User: Which surface of Cro protein is this nanobody to cover?

The target sequence: MARSEIEVGELYMILKDRKQLASVMIVQGISQRELAKAAGWKSHSYLGRLLRGEKRTLDGDAALRIAHRLGMPVDMLFLTVVSEKTGSEIRSSDTKRGVA

The starting nanobody: EVQLVESGGGLVQPGGSLTLSCAASGFTFRITQMAWYRQAPGKKRELVAGINSFGDTLYMDSVKGRFTISRDNAKNSVYLQMNSLRAEDTAVYYCAAIVLGGGLPVYWGQGTLVTVSS

Co-folded model of the target and the binder:
């Protein structure tokens, strides 16, 4: 019977709308420094780049913490992207007789 | 049990169009982020388009303006309209369900082959 199991390599998130994020921060009165701290960042530099549109990606933990701090569902602010795992020494051998 | 069943793949000439469909069951579709991914021979599986529960969409740059993702919550289905197809769009296309906050982060369908060839 077929199964839908795929080894997930990287899971990251895309900020869908930087202007929406900026507006929420203004309405809630939360500073870039405060939100960056919630995200687990030492400085607000990366958050500033997100808000200026210079970057759009962030790791899942940071995105979840930002959404939590703002009291919003994570998918209201972010879209999730999955890539295949890039770790790779297994491709020469068969999967049939693999050591599990 | 989660099931994702893709359909609509086939052989098409460059410049042609196809519509892919994905029928979903076994989870709460209307609150789940859905996506289409593709995998060409010898390449990693890559995102094509995504759509969240609010209808917001994301596209890879190479398909913007040519592909449209949509969803129909009444039919538990997600669609990919592919126009202006090119040879480099040849791949197996996979429907994906991304379950936020769940214990199973991603479910994949079995895939549907799209071949763009003259």
């Amino acid at each position: 019977m077929a199964r839908s199991e795929i080894e997930v390599g990287e899971l990251y998130m895309i900020l869908k709308d930087r202007k929406q994020l900026a507006s929420v921060m203004i309405v809630q009165g939360i500073s870039q420094r405060e939100l960056a701290k919630a995200a687990g960042w030492k400085s607000h530099s990366y958050l500033g780049r997100l808000l200026r549109g210079e970057k759009r990606t962030l790791d899942g933990d940071a995105a979840l913490r930002i959404a939590h701090r703002l009291g919003m569902p994570v998918d209201m602010l972010f879209l999730t992207v999955v890539s295949e795992k890039t770790g790779s020494e297994i491709r020469s051998s068969d999967t049939k007789r693999g050591v599990a | 049990e989660v099931q994702l069943v893709e359909s609509g793949g086939g052989l098409v000439q460059p410049g042609g169009s196809l519509t892919l469909s994905c029928a979903a069951s076994g989870f709460t579709f209307r609150i789940t982020q859905m996506a289409w991914y593709r995998q060409a021979p010898g390449k990693k599986r890559e995102l094509v388009a995504g759509i969240n529960s609010f209808g917001d969409t994301l596209y890879m740059d190479s398909v913007k303006g040519r592909f449209t993702i949509s969803r129909d919550n009444a039919k538990n289905s997600v669609y990919l309209q592919m126009n202006s197809l090119r040879a480099e769009d040849t791949a197996v296309y996979y429907c994906a369900a991304i379950v936020l906050g769940g214990g199973l982060p991603v479910y994949w369908g079995q895939g549907t082959l799209v071949t763009v060839s003259s």

Reply: The patch takes in two Cro strands, around Leu11 to Ile14 and Leu79 to Val82, a helical stretch from Val74 to Met76, and the N-terminal loop. Every structure and binding change here is a model's prediction, with nothing measured. The starting nanobody has no reliable placement on Cro. Residues are numbered straight along each chain, without an antibody numbering scheme, and each design is compared with the parent, the best one so far.

User: What happens with Ser53 to Arg, in the nanobody's CDR2?

Reply: This swap is expected to hurt, so the starting sequence remains the parent. A small polar side chain becomes long and positive, but neither version docks convincingly, leaving no contacts to explain the result.

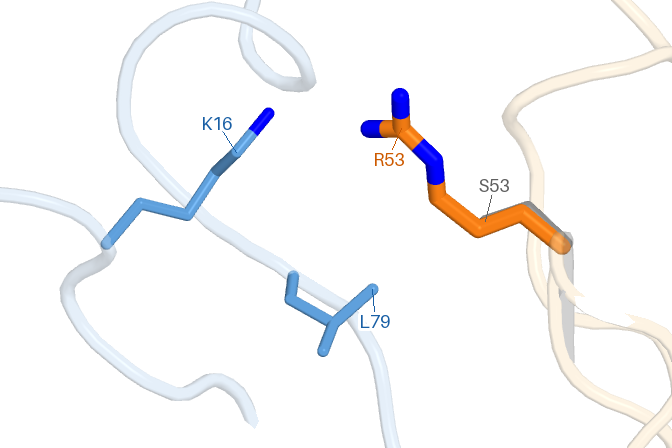
Ser53 to Arg is overlaid near Cro's Lys16 and Leu79, with the old side chain gray, the new one orange and target residues blue. Here and below, any dashes link polar atoms that lie close in one sampled model; the text counts only contacts that most of the models share.

User: And Val106 to Tyr, in CDR3?

Reply: It is also expected to hurt, and valine stays. The nanobody's position is uncertain with either the compact branched side chain or the larger aromatic one, so the cause is unclear.

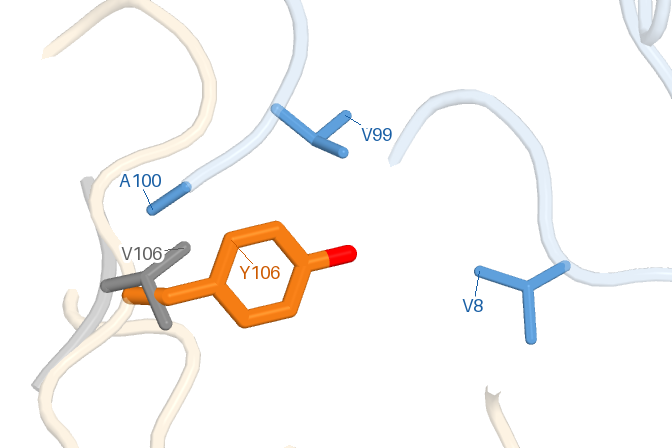
Val106 to Tyr is overlaid near Cro's Val8, Val99 and Ala100.

User: What about Pro105 to Lys, next door?

Reply: That is expected to help, and this design becomes the parent. The nanobody now settles into a credible position, with Lys105 lying against Cro's Glu5. A positive side chain may suit that acidic neighbor, though no salt bridge is predicted. Removing proline may also let the loop take a better shape.

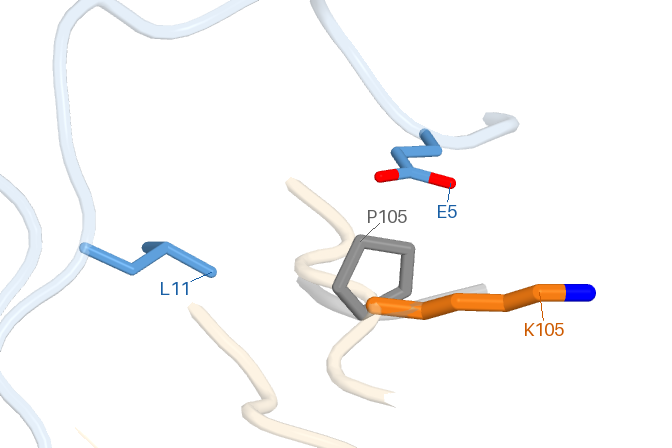
Pro105 to Lys is shown with Cro's Glu5 and Leu11.

User: Suppose CDR3 takes both Gly101 to Arg and Lys105 to Pro?

Reply: The pair is expected to hurt badly, and neither is kept. In the parent, Gly101 makes no lasting contact while Lys105 meets Cro's Glu5. With both swaps, the placement becomes uncertain again. Restoring proline is a plausible cause, given the previous design, but arginine's share is unknown.

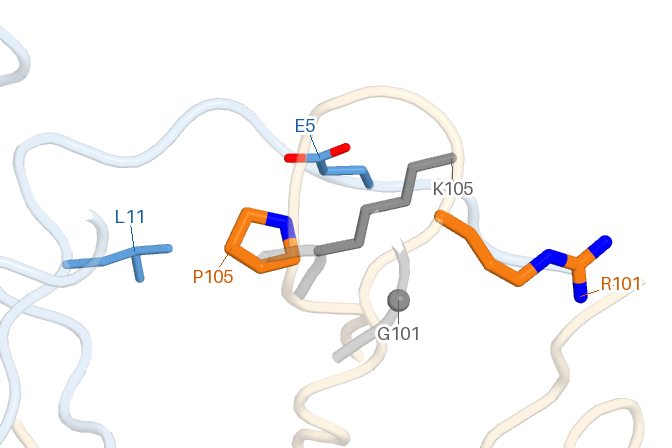
Gly101 to Arg and Lys105 to Pro are overlaid on the parent near Cro's Glu5 and Leu11.

User: How does Ser53 to Arg fare with Lys105 present?

Reply: Here it is expected to help, and it joins the parent. Ser53 hydrogen-bonds to Cro's Asp75 through both backbone and side chain, whereas arginine forms a salt bridge with it. Elsewhere, the nanobody's Leu104 gains contact with Cro's Val82, and its Gln110 with Cro's Ala2. Its Gln33, Asn52 and Leu100 lose their packing against Cro's Leu79, Asp75 and Val74, respectively. Since the same swap is unfavorable in the starting sequence, the charge pair probably pays off only once the nanobody is suitably positioned.

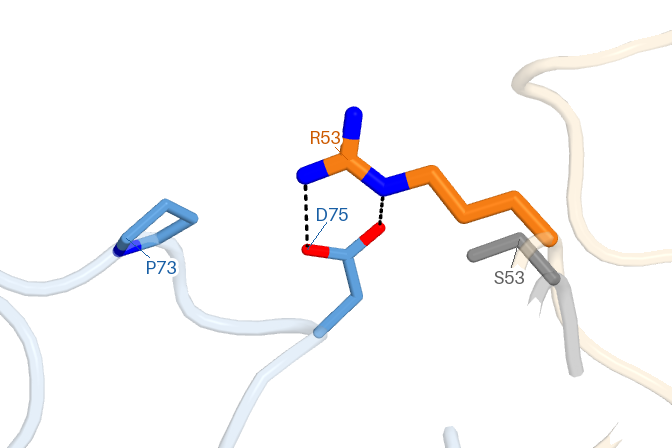
Ser53 to Arg is shown with Cro's Pro73 and Asp75.

User: What does Phe54 to Glu do in CDR2?

Reply: It is expected to hurt a great deal. The parent's ring rests against Cro's Asp75 and Met76, while the glutamate design has no dependable placement. It likely sacrifices that packing and brings a negative charge near the aspartate. Phenylalanine stays.

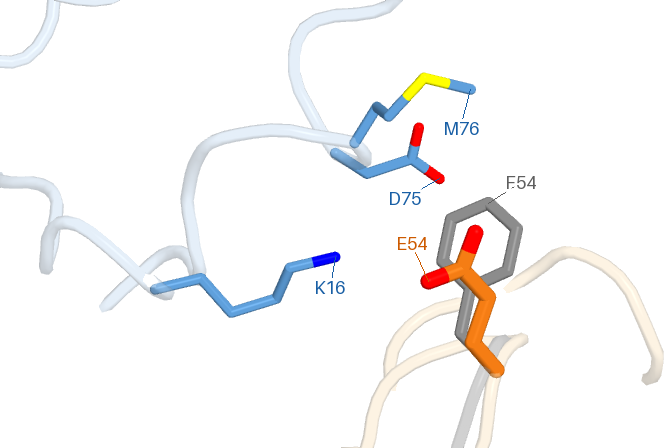
Phe54 to Glu is overlaid on the parent near Cro's Lys16, Asp75 and Met76.

User: And Leu58 to Met, further along CDR2?

Reply: This one is expected to hurt, so it is dropped. Leucine sits against Cro's Ile14. Methionine reaches both Ile14 and Leu79, and the nanobody's Gln33 also meets Leu79. The added contacts don't explain the loss, though holding a more flexible side chain still may carry a cost.

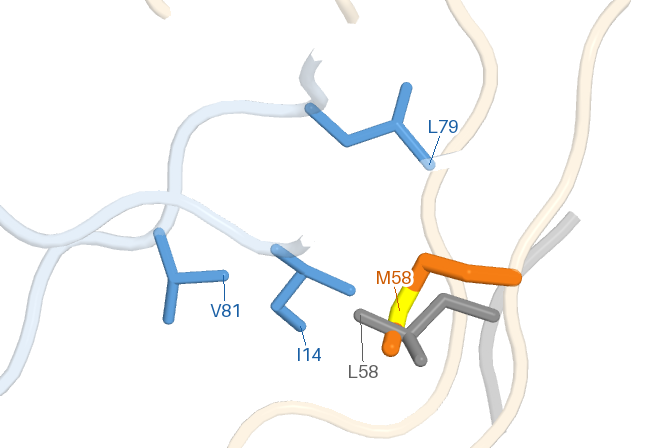
Leu58 to Met is shown with Cro's Ile14, Leu79 and Val81.

User: What comes of Arg53 to Asn?

Reply: Asparagine is expected to hurt severely, and arginine remains. The parent's salt bridge to Cro's Asp75 gives way to a complex the model cannot place with confidence. A short, neutral amide presumably lacks the reach and charge that suit this aspartate in the current parent.

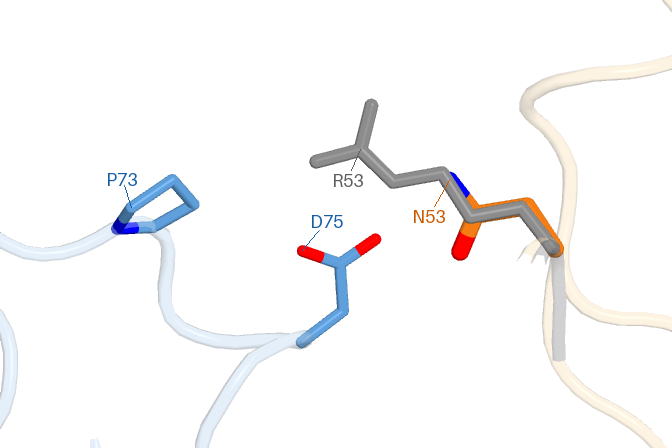
Arg53 to Asn is overlaid on the parent near Cro's Pro73 and Asp75.

User: How about Asn52 to Tyr together with Phe54 to Arg, both in CDR2?

Reply: Together they are expected to hurt greatly, leaving the parent unchanged. Tyr52 keeps asparagine's contact with Cro's Leu79 and adds a hydrogen bond to the backbone of Cro's Thr80. Arg54 trades the ring's packing against Cro's Asp75 and Met76 for a salt bridge to Asp75.

The nanobody also shifts. Its Leu4 meets Cro's Ala2 and its Trp108 forms a backbone hydrogen bond with Cro's Arg3, while its Ile98 leaves Cro's Thr80 and its Gln110 leaves Ala2. The new polar bonds may not repay the lost packing, but neither swap can be blamed alone.

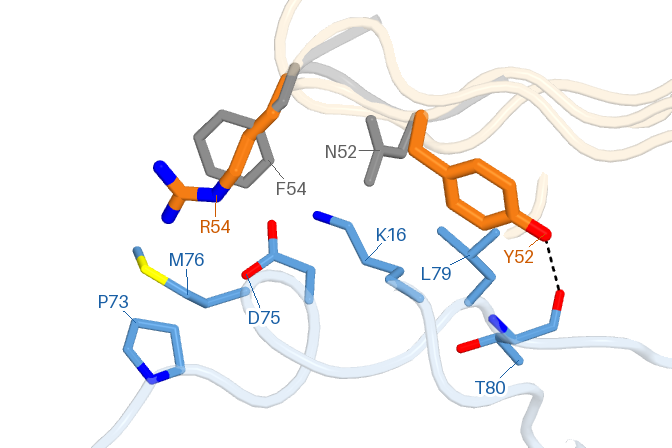
Asn52 to Tyr and Phe54 to Arg are overlaid near Cro's Asp75, Met76, Leu79 and Thr80.

User: What is the effect of Leu104 to Ala, in CDR3?

Reply: It is expected to make little difference, and the parent keeps leucine. Leucine touches Cro's Leu11 and Val82, whereas alanine reaches only Leu11. The nanobody's Lys44 also gains contact with Cro's Glu84. Either that compensates, or leucine's contact with Val82 contributes little.

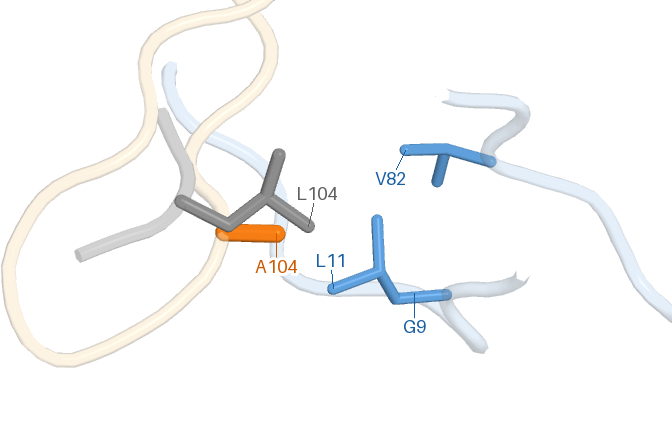
Leu104 to Ala is shown with Cro's Gly9, Leu11 and Val82.

User: And Phe54 to Gln?

Reply: The swap is expected to hurt heavily and is discarded. Without the ring against Cro's Asp75 and Met76, no trustworthy arrangement emerges. Glutamine is neutral, so charge repulsion alone seems unable to explain this position's sensitivity.

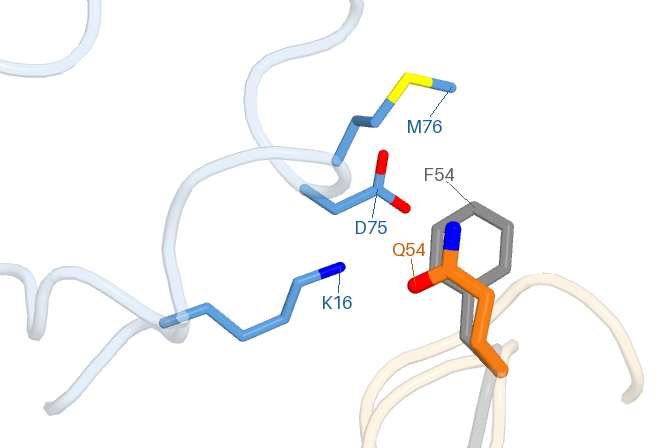
Phe54 to Gln is overlaid on the parent near Cro's Lys16, Asp75 and Met76.

User: What about Phe54 to His?

Reply: Histidine too is expected to hurt badly, so Phe54 stays. The smaller, more polar ring only grazes Cro's Asp75 and Met76. The nanobody also loses the salt bridge from Arg53 to Cro's Asp75, along with Leu104's contact with Cro's Val82 and Gln110's with Cro's Ala2. This suggests that a full nonpolar ring steadies the wider interface.

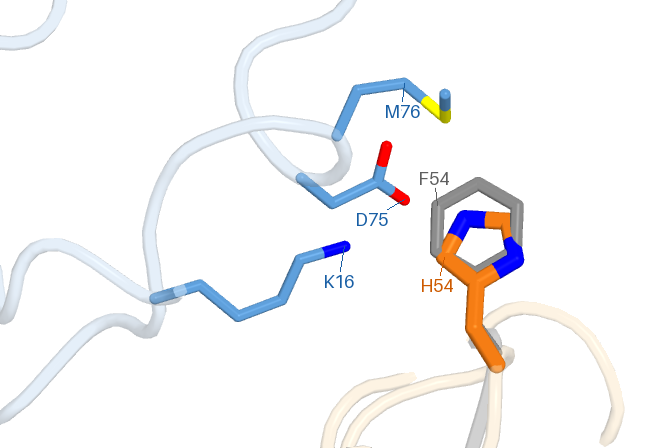
Phe54 to His is shown with Cro's Lys16, Asp75 and Met76.

User: What happens with Thr32 to Ile in CDR1, plus Gly102 to Pro in CDR3?

Reply: The combination is expected to help, and both swaps enter the parent. Thr32 has no consistent partner, but isoleucine nestles against Cro's Asp75. Position 102 makes no steady contact either way, although proline may stiffen the loop.

The nanobody repositions, so Arg53 now presses against Cro's Asp75 as well as pairing with its charge. Leu104 leaves Cro's Val82 and gains Cro's nonpolar Met13 and Leu64, while Gln110 loses Cro's Ala2. Better packing could explain the gain, but the two swaps cannot be credited separately.

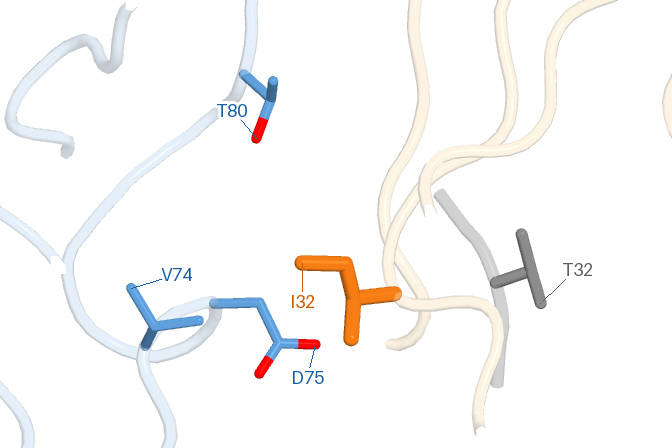
Thr32 to Ile is shown with Cro's Val74, Asp75 and Thr80.

User: And Gln33 to Asn, in CDR1?

Reply: It is expected to hurt sharply, and glutamine is retained. Gln33 lies against Cro's Thr80 and hydrogen-bonds to its backbone, whereas the asparagine design finds no reliable position. With one less carbon, the same amide probably falls short of that strand.

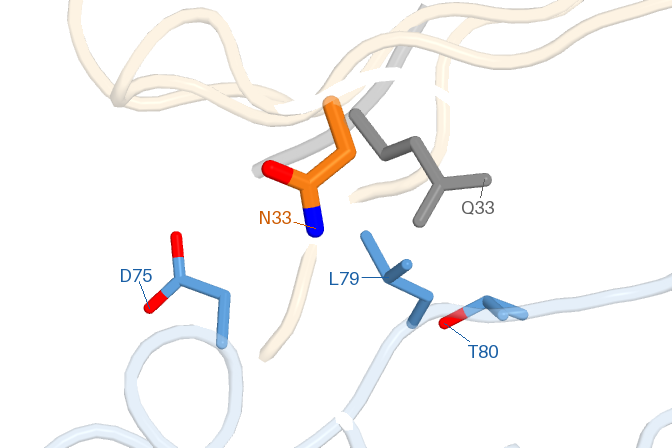
Gln33 to Asn is overlaid on the parent near Cro's Asp75, Leu79 and Thr80.

User: How does Leu100 to Val fare in CDR3?

Reply: Valine is expected to hurt, so leucine stays. Leucine just brushes Cro's Leu64 and Val74, while valine sits more firmly against Val74 alone. The nanobody's Arg45 gains a salt bridge with Cro's Glu84, but its Trp108 loses the backbone hydrogen bond to Cro's Arg3. That loss may outweigh the gains, though the contacts don't settle it.

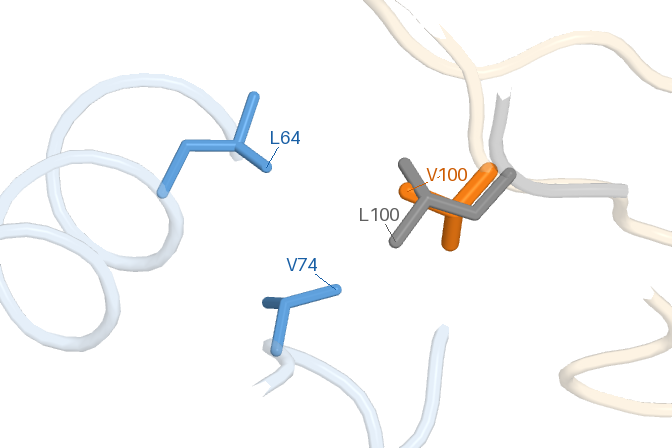
Leu100 to Val is shown with Cro's Leu64 and Val74.

User: What about Phe54 to Tyr combined with Leu58 to Met?

Reply: This design is expected to hurt a lot, and neither swap is carried forward. Tyrosine still contacts Cro's Asp75 and Met76, and methionine again adds Cro's Leu79 to Ile14. But the nanobody shifts, with Ile32 and Arg53 losing their packing against Cro's Asp75 and Leu104 leaving Cro's Met13. Its Gln33 gains Cro's Leu79, and its Lys64 comes near Cro's Arg56, another positive charge. Methionine alone is unfavorable in an earlier parent, so tyrosine's added hydroxyl cannot be assigned all the blame.

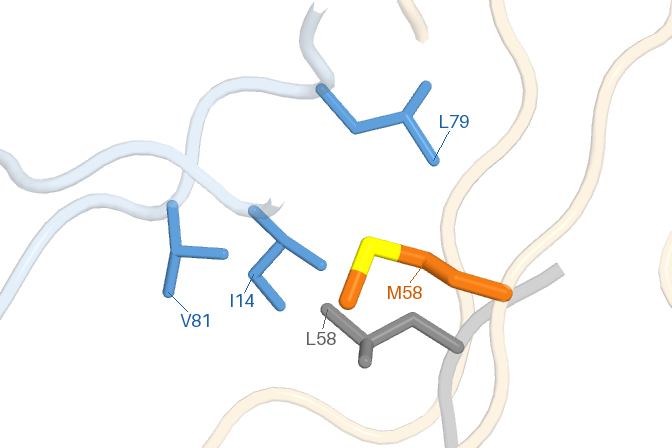
Leu58 to Met is shown with Cro's Ile14, Leu79 and Val81.

User: Which design comes out best overall?

Reply: The one carrying Thr32 to Ile, Ser53 to Arg, Gly102 to Pro and Pro105 to Lys. Its predicted binding is far better than the starting nanobody's, with moderate confidence in the modelled interface.

Its sequence: EVQLVESGGGLVQPGGSLTLSCAASGFTFRIIQMAWYRQAPGKKRELVAGINRFGDTLYMDSVKGRFTISRDNAKNSVYLQMNSLRAEDTAVYYCAAIVLGPGLKVYWGQGTLVTVSS

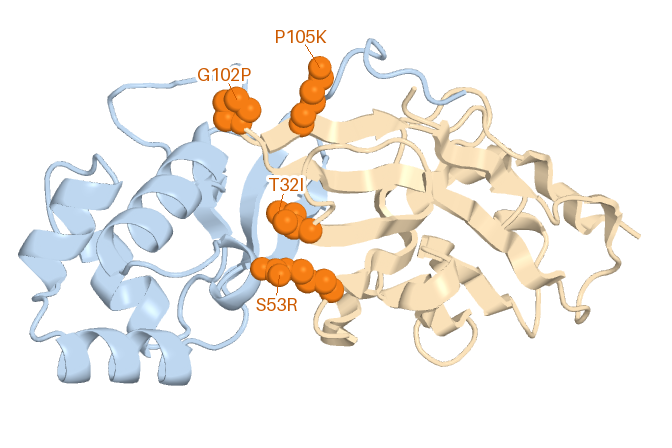
The whole complex shows Cro in pale blue and the nanobody in pale orange, with side chains that differ from the start as orange spheres.

User: So what does this target want from a binder?

Reply: The predictions favor surrounding Cro's Asp75 with a long, positive arginine at nanobody position 53 and a nonpolar phenylalanine at 54, which also covers Cro's Met76. Isoleucine at 32 joins that cluster, though it is favored only as a pair with proline at 102. Lysine is preferred to proline at 105, and Arg53's benefit appears only with it present.

Along Cro's strands, the predictions favor glutamine at 33, long enough to reach Thr80's backbone, and leucine at 58 against Ile14. Leucine is also preferred to valine at 100, while 104 tolerates alanine in an earlier parent. The nanobody's Tyr37 against Cro's Val82, Asp56 paired with Cro's Lys16, and Trp108 bonded to Cro's Arg3 extend the modelled interface, though no swap tests them.

The predictions disfavor polar or charged replacements for Phe54, shorter side chains at 33 and 53, and methionine at 58, even where a swap adds contacts.